Designing an antibody against a MYB transcription factor

The target is a MYB transcription factor from malvids, possibly one domain of it: MGAPKQKWTQEEESALKSGVIKHGPGKWRTILKDPEFSGVLYLRSNVDLKDKWRNMSVMANGWGSREKSRKCGCDLWTPSFF

The starting antibody Fv, with heavy (HC) and light (LC) chains each numbered sequentially, is: VH: QVQLQESGPGLVAPSQSLSITCTVSGFSFKYPVDNWVRQPPGKGLEWLGMIAYDGSTYYNSALKSRLSISKDNSKSQVFLKMNSLHTDDTARYYCARGVSMALMYWGQGTTLTVSS VL: DIVLTQSPASLSASVGETVTITCRASGNIDENLAWYQQKQGKSPQLLVYYADELQDGVPSRFSGSGSGTQYSLKINSLQPDDFGSYYCQHSYSPPWTFGGGTKLEIK

The predicted pose of the binder on its target:
């Protein structure tokens, strides 16, 4: 039995947001390679970053952001704070 | 240009404890993830454990009861302790720094011989 | 714990040949796999990370591939400097484990 995935910490979420600002959404491997972020995100894979970013976009939509951002059909989301 | 250097006792008797120090120099990482790996003579690499930037530790499941990893950030040092040594613990011990989820920087290693 | 089964354990080949080394994981590791080369008497060196990304300075005749539980390292046009031992290692979740290694010898 593998351990459940650890909940995202504030440090991890901040690192993901800063990584997207620096490298762009969808650049998950680039973020994980960057020494500025890789040490904080040491438990996360590129799929974990992708899924977390999508979930953060769903939460931002709950804050009144426009739902139309999902119409593009791409794997990338832009939370309302962008 | 990160450099890692291990230093340890060389020769230790069975049932005693091992302490090895890894000194890290060069480019400073804000969020280091440092690992210990060993290699018995003529055999493969065995991951022993790691210590993350926040002090969280993870260990090889088979060795967990005998291992302790700690660090002193002010001295840029990482420590490996292993209790209850056996002759099977004879190996070269490496420290390595993880970047991008891979062991990117390696020390030269230090040899431990466990013998009566 | 995820176990990596590396094959073959030993391989003899001539300069100029192409060889492939495989690494099978006991569970999905989502391409979180690295390959290391270790020459006799030296520390291991990173060759490939994220299954298919070459580390800076590694010749393009090295390539990694795979997904899920099946991964490979391919070496085209073997050079004398390529002989040594090769290890796979996953970083999907702790503990991070190594494969048993492949010793590549000159024929």
């Amino acid at each position: 039995m593998g351990a459940p995935k650890q909940k995202w910490t504030q440090e991890e979420e901040s690192a993901l947001k800063s990584g997207v600002i620096k490298h762009g959404p969808g650049k998950w491997r680039t973020i994980l390679k960057d020494p500025e972020f890789s040490g904080v995100l040491y438990l996360r894979s590129n799929v974990d970053l992708k899924d977390k970013w999508r979930n953060m976009s769903v939460m931002a939509n709950g804050w009144g952001s426009r739902e139309k951002s999902r119409k593009c059909g791409c794997d990338l989301w832009t939370p309302s704070f962008f | 240009q990160v450099q890692l250097q291990e230093s340890g006792p060389g020769l230790v008797a069975p049932s005693q404890s091992l302490s090895i120090t890894c000194t890290v120099s060069g480019f400073s990482f804000k969020y280091p993830v440092d690992n210990w790996v060993r290699q018995p003579p003529g055999k493969g690499l065995e991951w022993l454990g790691m210590i993350a930037y926040d002090g969280s530790t993870y260990y090889n499941s088979a060795l967990k009861s005998r291992l302790s990893i700690s660090k002193d950030n002010s001295k840029s040092q990482v420590f490996l302790k292993m209790n209850s040594l056996h002759t099977d613990d004879t190996a070269r011990y490496y420290c390595a720094r993880g970047v991008s989820m891979a062991l990117m920087y390696w020390g030269q290693g230090t040899t431990l011989t466990v013998s009566s | 714990d995820i176990v990596l089964t590396q094959s073959p354990a030993s391989l003899s080949a001539s300069v100029g040949e192409t060889v492939t080394i495989t690494c099978r994981a006991s569970g999905n590791i989502d391409e979180n796999l690295a390959w290391y080369q270790q020459k006799q008497g030296k520390s291991p060196q990173l060759l490939v990370y994220y299954a298919d990304e070459l580390q800076d300075g590694v010749p393009s005749r090295f390539s990694g591939s795979g997904s899920g539980t099946q991964y490979s390292l391919k070496i085209n046009s073997l050079q004398p400097d390529d002989f040594g031992s090769y290890y796979c290692q996953h970083s999907y979740s702790p503990p991070w484990t190594f494969g048993g290694g492949t010793k590549l010898e000159i024929k």

Every structure and binding effect described here is predicted by computation, not measured.

What does LC N32S do? Asn32, in CDR-L1, only grazes the target's Ser45. Predicted binding is stronger, and this variant becomes the working design. The serine has no lasting contact with the target, so the contacts leave the gain unexplained.

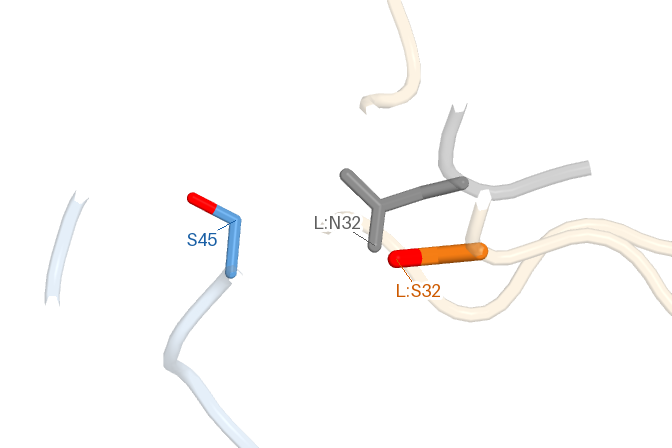
LC N32S beside the target's Ser45, with the old side chain gray, the new one orange and target residues blue. Only one of the repeated predictions is pictured each time, with dashes for its possible hydrogen bonds; the text goes by what most predictions agree on, which may be fewer bonds.

How about HC Y58F? Tyr58, in CDR-H2, hydrogen-bonds to the target's Tyr42 and rests against both it and Leu43. Predicted binding is about the same, so the tyrosine stays. Phenylalanine loses the hydrogen bond but touches both residues, suggesting that the ring matters more than its hydroxyl.

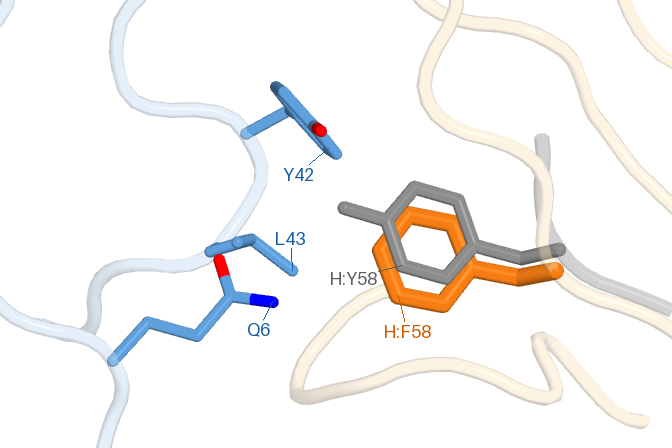
HC Y58F with the target's Gln6, Tyr42 and Leu43.

What follows from HC A52W? Ala52, also in CDR-H2, sits against the target's Tyr42. Predicted binding is far weaker, and the mutation is dropped. The antibody can no longer be placed reliably on the target, probably because tryptophan needs the space that alanine leaves for Tyr42.

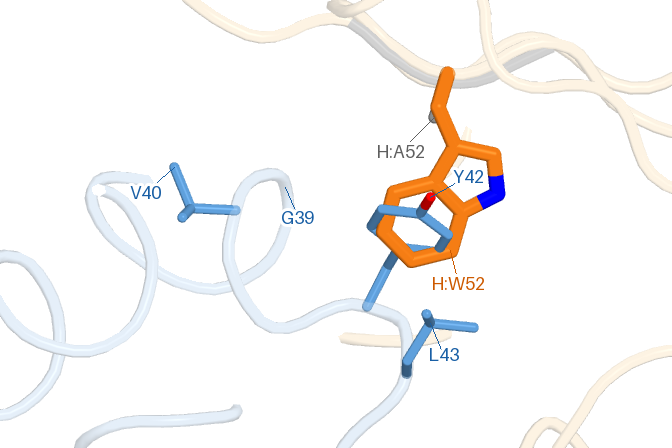
HC A52W laid onto the earlier pose, with the target's Gly39, Val40, Tyr42 and Leu43.

What happens with LC Y50W? Tyr50, in CDR-L2, makes a backbone hydrogen bond with the target's Arg29 and lies against Arg29, Leu32 and Lys33. Predicted binding hardly changes, and the working design stands. Tryptophan keeps these contacts, so the site appears to accept a larger ring without rewarding it.

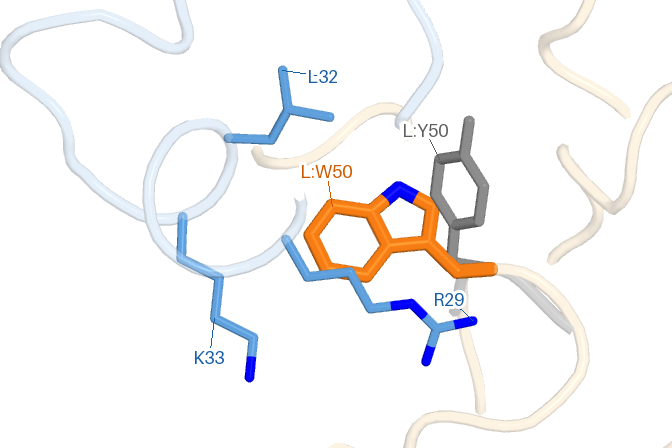
LC Y50W with the target's Arg29, Leu32 and Lys33, the old binder laid onto the new pose.

And HC L103E + LC S91R? Leu103, in CDR-H3, has no regular target contact, while Ser91, in CDR-L3, brushes the target's Tyr42. The pair makes predicted binding stronger, and both mutations join the working design. The glutamate just reaches the target's Pro35, and the arginine has no lasting target contact. Elsewhere, HC Tyr31 meets the target's Glu36, HC Val99 gains a backbone hydrogen bond to Ser38, and HC Ala102 meets Lys33, though HC Met101 leaves Tyr42. The benefit may come from reseating CDR-H3, and neither mutation can be credited alone.

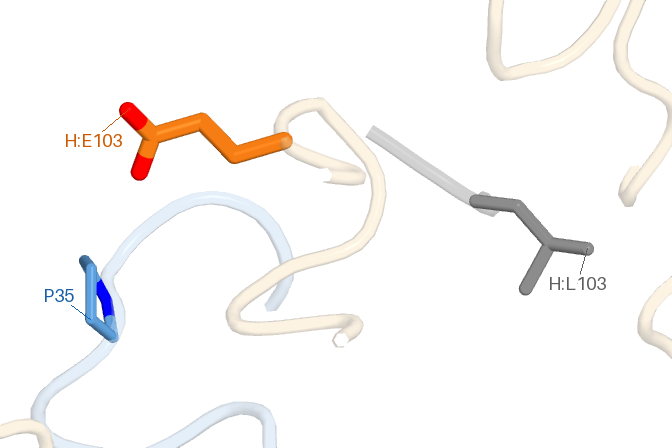
HC L103E near the target's Pro35, the old binder laid onto the new pose.

How does HC Y58E + HC V99L + LC Y49N fare? Tyr58 touches the target's Tyr42 and Leu43, Val99 has its backbone bond to Ser38, and the framework residue Tyr49 lies against Lys33. Predicted binding becomes much weaker, so the set is discarded. Leucine preserves the backbone bond, but glutamate only skims Gln6 and Leu43, and asparagine loses Lys33. Removing two rings from the interface is a likely cause.

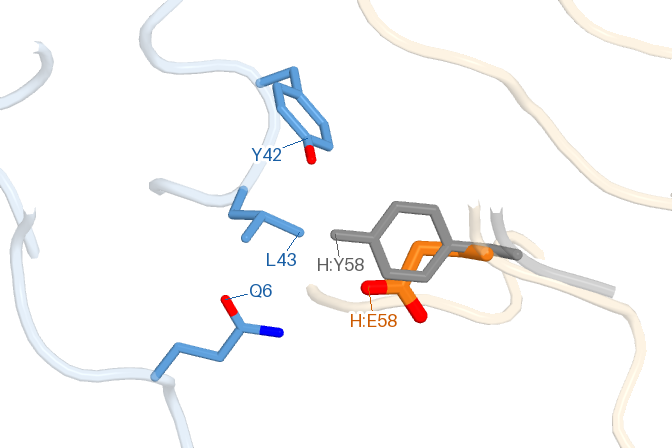
HC Y58E with the target's Gln6, Tyr42 and Leu43.

What comes of HC S100A + LC E31R + LC Y49I? Ser100, in CDR-H3, touches the target's Lys33 and hydrogen-bonds to its backbone. Glu31, in CDR-L1, forms a salt bridge with Arg29, and Tyr49 touches Lys33. The result is weaker predicted binding, and none is kept. Alanine and isoleucine both still reach Lys33, with alanine now bonding backbone to backbone with Leu32. The new arginine, however, puts a positive charge beside Arg29, and trading attraction for repulsion plausibly contributes.

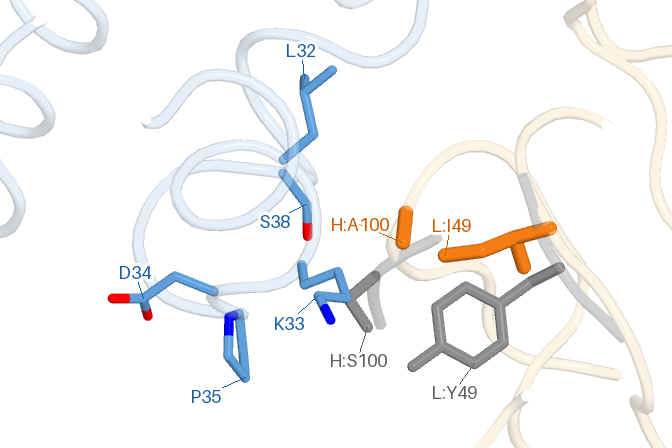
HC S100A and LC Y49I with the target's Leu32, Lys33, Asp34, Pro35 and Ser38.

What is the effect of HC K30T? Lys30, in CDR-H1, has no persistent contact with the target. Predicted binding is far weaker, and lysine is retained. The model finds no dependable arrangement for the complex. Direct contacts cannot explain this, though a change in loop shape might.

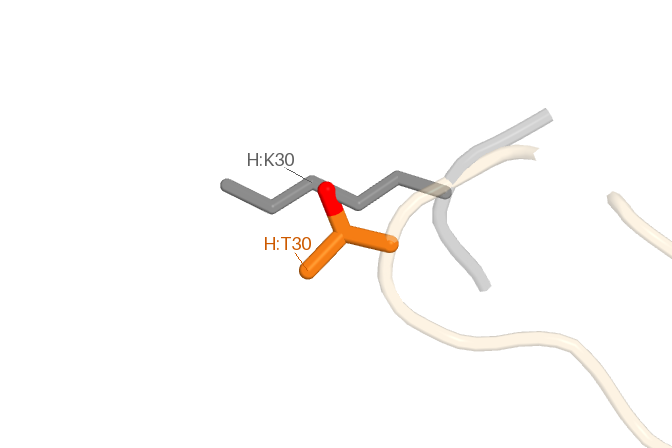
HC K30T, with no target residue near enough to draw.

What about HC Y31H + LC Y50S? Tyr31, in CDR-H1, covers the target's Glu36, Gly39 and Val40. Tyr50 keeps its hold on Arg29 and by now also hydrogen-bonds to the side chain and backbone of Asn46. Predicted binding stays roughly level, and both tyrosines remain. Histidine still covers Gly39 and Val40, while serine keeps the Arg29 contact and backbone bond. The lost contacts with Glu36 and Asn46 seem dispensable in this combination.

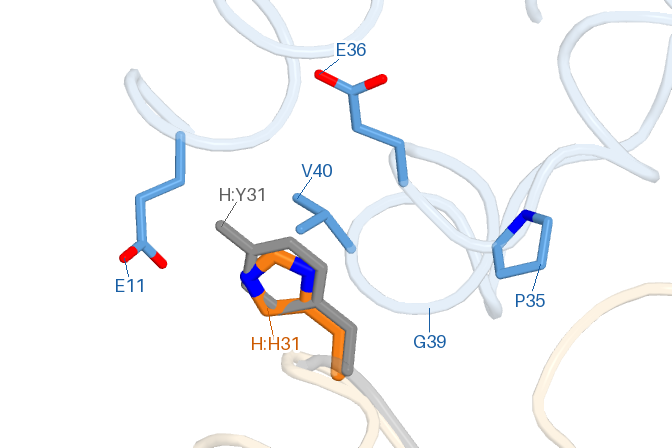
HC Y31H with the target's Glu11, Pro35, Glu36, Gly39 and Val40.

Where does HC S100W + LC Y92S lead? Ser100 bonds to the backbone of the target's Lys33, and Tyr92, in CDR-L3, leans on Lys5 and Ser45. It leads to much weaker predicted binding and is set aside. Tryptophan touches Lys33 without the hydrogen bond, and the new serine loses both of the tyrosine's partners. Too much bulk at one site, too little reach at the other, or both may be responsible.

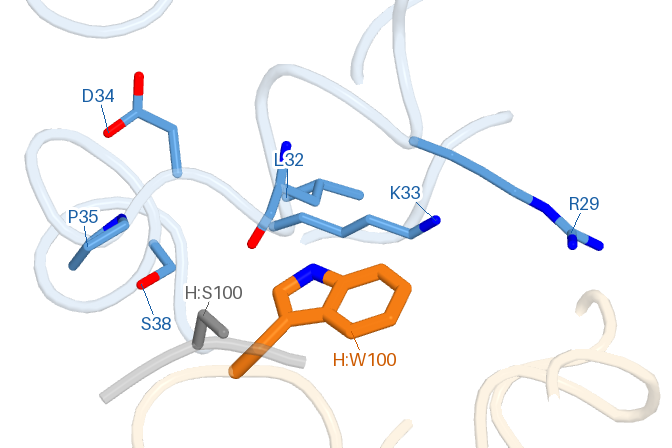
HC S100W with the target's Arg29, Leu32, Lys33, Asp34, Pro35 and Ser38.

What does LC E31K + LC Y49R + LC Y50L bring? Glu31 pairs with the target's Arg29, Tyr49 touches Lys33, and Tyr50 spans Arg29 and Asn46. Predicted binding is far weaker, leaving the working design unchanged. No trustworthy bound structure emerges. The likely trouble is the added positive charge facing Arg29 and Lys33, which are already positive.

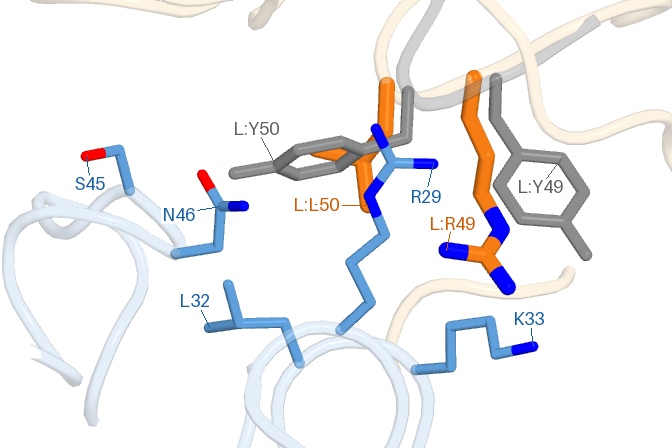
LC Y50L and LC Y49R laid onto the earlier pose, with the target's Arg29, Leu32, Lys33, Ser45 and Asn46.

How does the design respond to HC Y31D + LC Y50D + LC Y92Q? These tyrosines touch, in turn, the target's Glu36, Gly39 and Val40; Arg29 and Asn46; and Lys5 and Ser45. Much weaker predicted binding rules the set out. Asp31 keeps only Gly39, Asp50 only Arg29, and Gln92 only Lys5, where it adds a backbone hydrogen bond. Since serine was tolerated at LC 50, losing that ring is probably not the whole reason. Uncovering Val40 and bringing an acid near Glu36 may also cost.

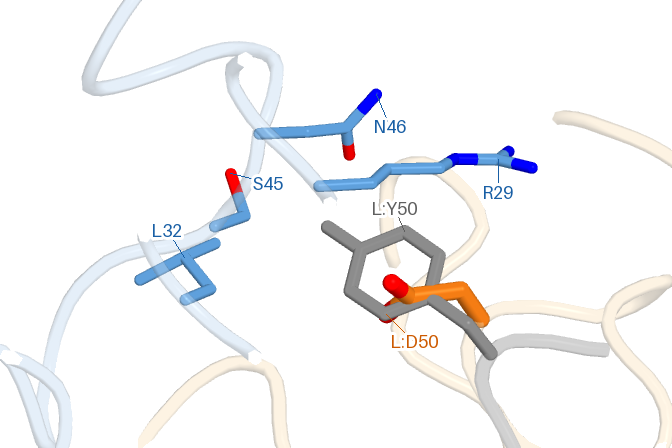
LC Y50D with the target's Arg29, Leu32, Ser45 and Asn46.

What happens with HC F29L + HC P32Y + HC G55D? Phe29, in CDR-H1, lightly touches the target's Pro35, while Pro32 and the CDR-H2 residue Gly55 make no regular target contact. Predicted binding comes out weaker, and the trial is not carried forward. Leucine settles against Pro35, tyrosine grazes Gly39, and aspartate finds no partner. HC Ser100 loses its hydrogen bond to Lys33. Proline and glycine often set a loop's shape, so replacing them may disturb the fit.

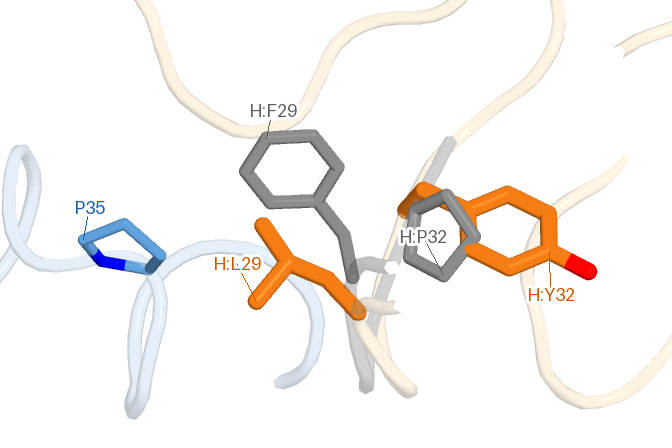
HC F29L and HC P32Y with the target's Pro35.

And HC Y58H + HC M101I + LC Y92R? Tyr58 engages the target's Tyr42 and Leu43, and Tyr92 touches Lys5 and Ser45. Met101, in CDR-H3, rests on Leu32 and bonds to it backbone to backbone. Together they give stronger predicted binding and become part of the working design. Histidine keeps the contact and hydrogen bond with Tyr42, and isoleucine holds Leu32 while adding Lys33. Arginine keeps Ser45 and forms a salt bridge with Asp48, despite lying near the positive Lys5. The salt bridge and extra packing are plausible reasons, but the trial does not separate them.

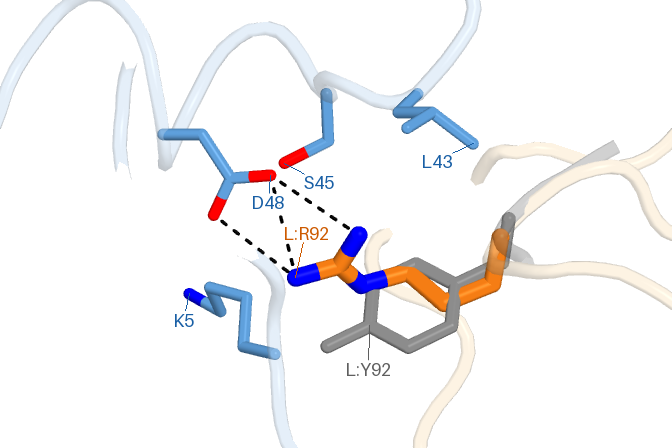
LC Y92R with the target's Lys5, Leu43, Ser45 and Asp48.

What does HC F29W + HC A102P do? Phe29 now sits against the target's Pro35, and Ala102, in CDR-H3, against Lys33. Predicted binding turns far weaker, so both are rejected. Neither new residue stays in touch with the target, and HC Ile101 loses its contact and backbone bond with Leu32. Proline may bend CDR-H3 out of position, and tryptophan may fit poorly beside Pro35.

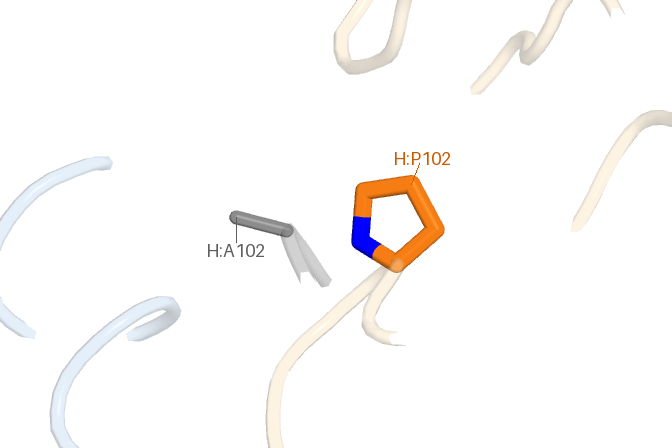
HC A102P, the old binder laid onto the new pose, with no target residue near enough to draw.

How about HC F29Y + HC Y31K + LC D30N? Phe29 touches the target's Pro35, and Tyr31 covers Glu36, Gly39 and Val40. Asp30, in CDR-L1, touches Val47 and lies near the similarly charged Asp48. Predicted binding is much weaker, and the working design is kept. Asparagine retains Val47 without the repulsion, and lysine keeps Val40 and forms a salt bridge with Glu11. Yet Pro35 loses its partner at HC 29, Gly39 loses the ring at HC 31, and HC Ile101 loses its backbone bond to Leu32. These losses apparently outweigh the better charge pairing.

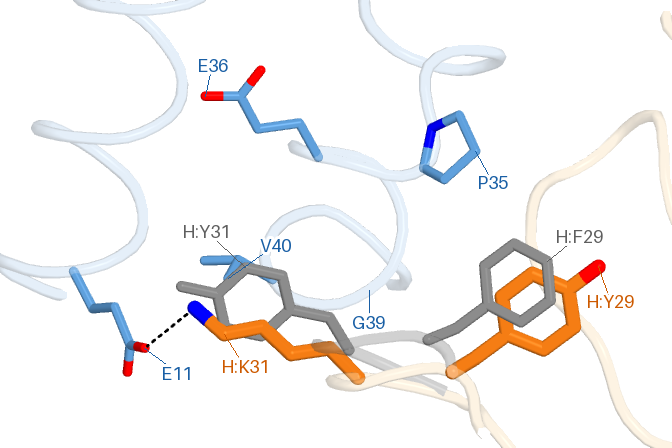
HC Y31K and HC F29Y with the target's Glu11, Pro35, Glu36, Gly39 and Val40.

The best design overall carries HC Y58H + HC M101I + HC L103E + LC N32S + LC S91R + LC Y92R. Its predicted binding is far stronger than at the start, and its interface is modelled with confidence.

Its sequence is: VH: QVQLQESGPGLVAPSQSLSITCTVSGFSFKYPVDNWVRQPPGKGLEWLGMIAYDGSTHYNSALKSRLSISKDNSKSQVFLKMNSLHTDDTARYYCARGVSIAEMYWGQGTTLTVSS VL: DIVLTQSPASLSASVGETVTITCRASGNIDESLAWYQQKQGKSPQLLVYYADELQDGVPSRFSGSGSGTQYSLKINSLQPDDFGSYYCQHRRSPPWTFGGGTKLEIK

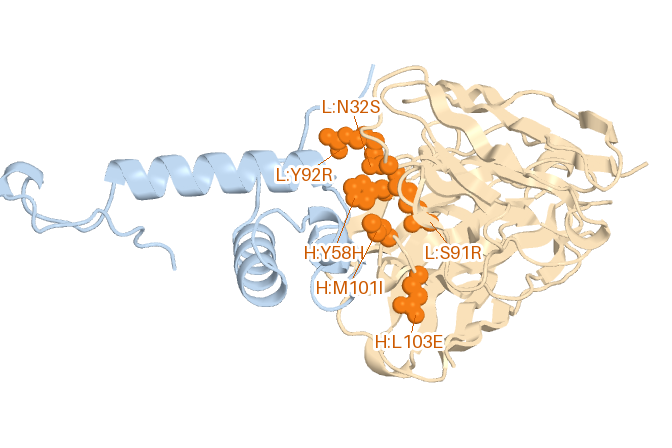
The final complex, with the target pale blue, the binder pale orange and side chains that differ from the start as orange spheres.

What does this target want from a binder? The predictions favor enclosing its Tyr42 with HC Val33, Met50, a small Ala52, a ring at HC 58 and LC Trp96. They favor phenylalanine at HC 29 against the target's Pro35, and rings at HC 31 and 53 over Gly39 and Val40. CDR-H3 does best hydrogen-bonding along the target's Leu32, Lys33 and Ser38, with small residues at HC 100 and 102 and a hydrophobic one at HC 101.

The favored light chain offers acids at LC 31, 52 and 53 to the target's Arg29, tyrosine at LC 49 to Lys33, and arginine at LC 92 to Asp48. LC 50 tolerates more than one size of side chain. The predictions argue against bulk at HC 52 and against replacing HC Lys30. Less directly, because these changes came in groups, they also discourage positive charge facing Arg29 and Lys33, removing several interface rings at once, and tryptophan or proline in the contacting stretch of CDR-H3.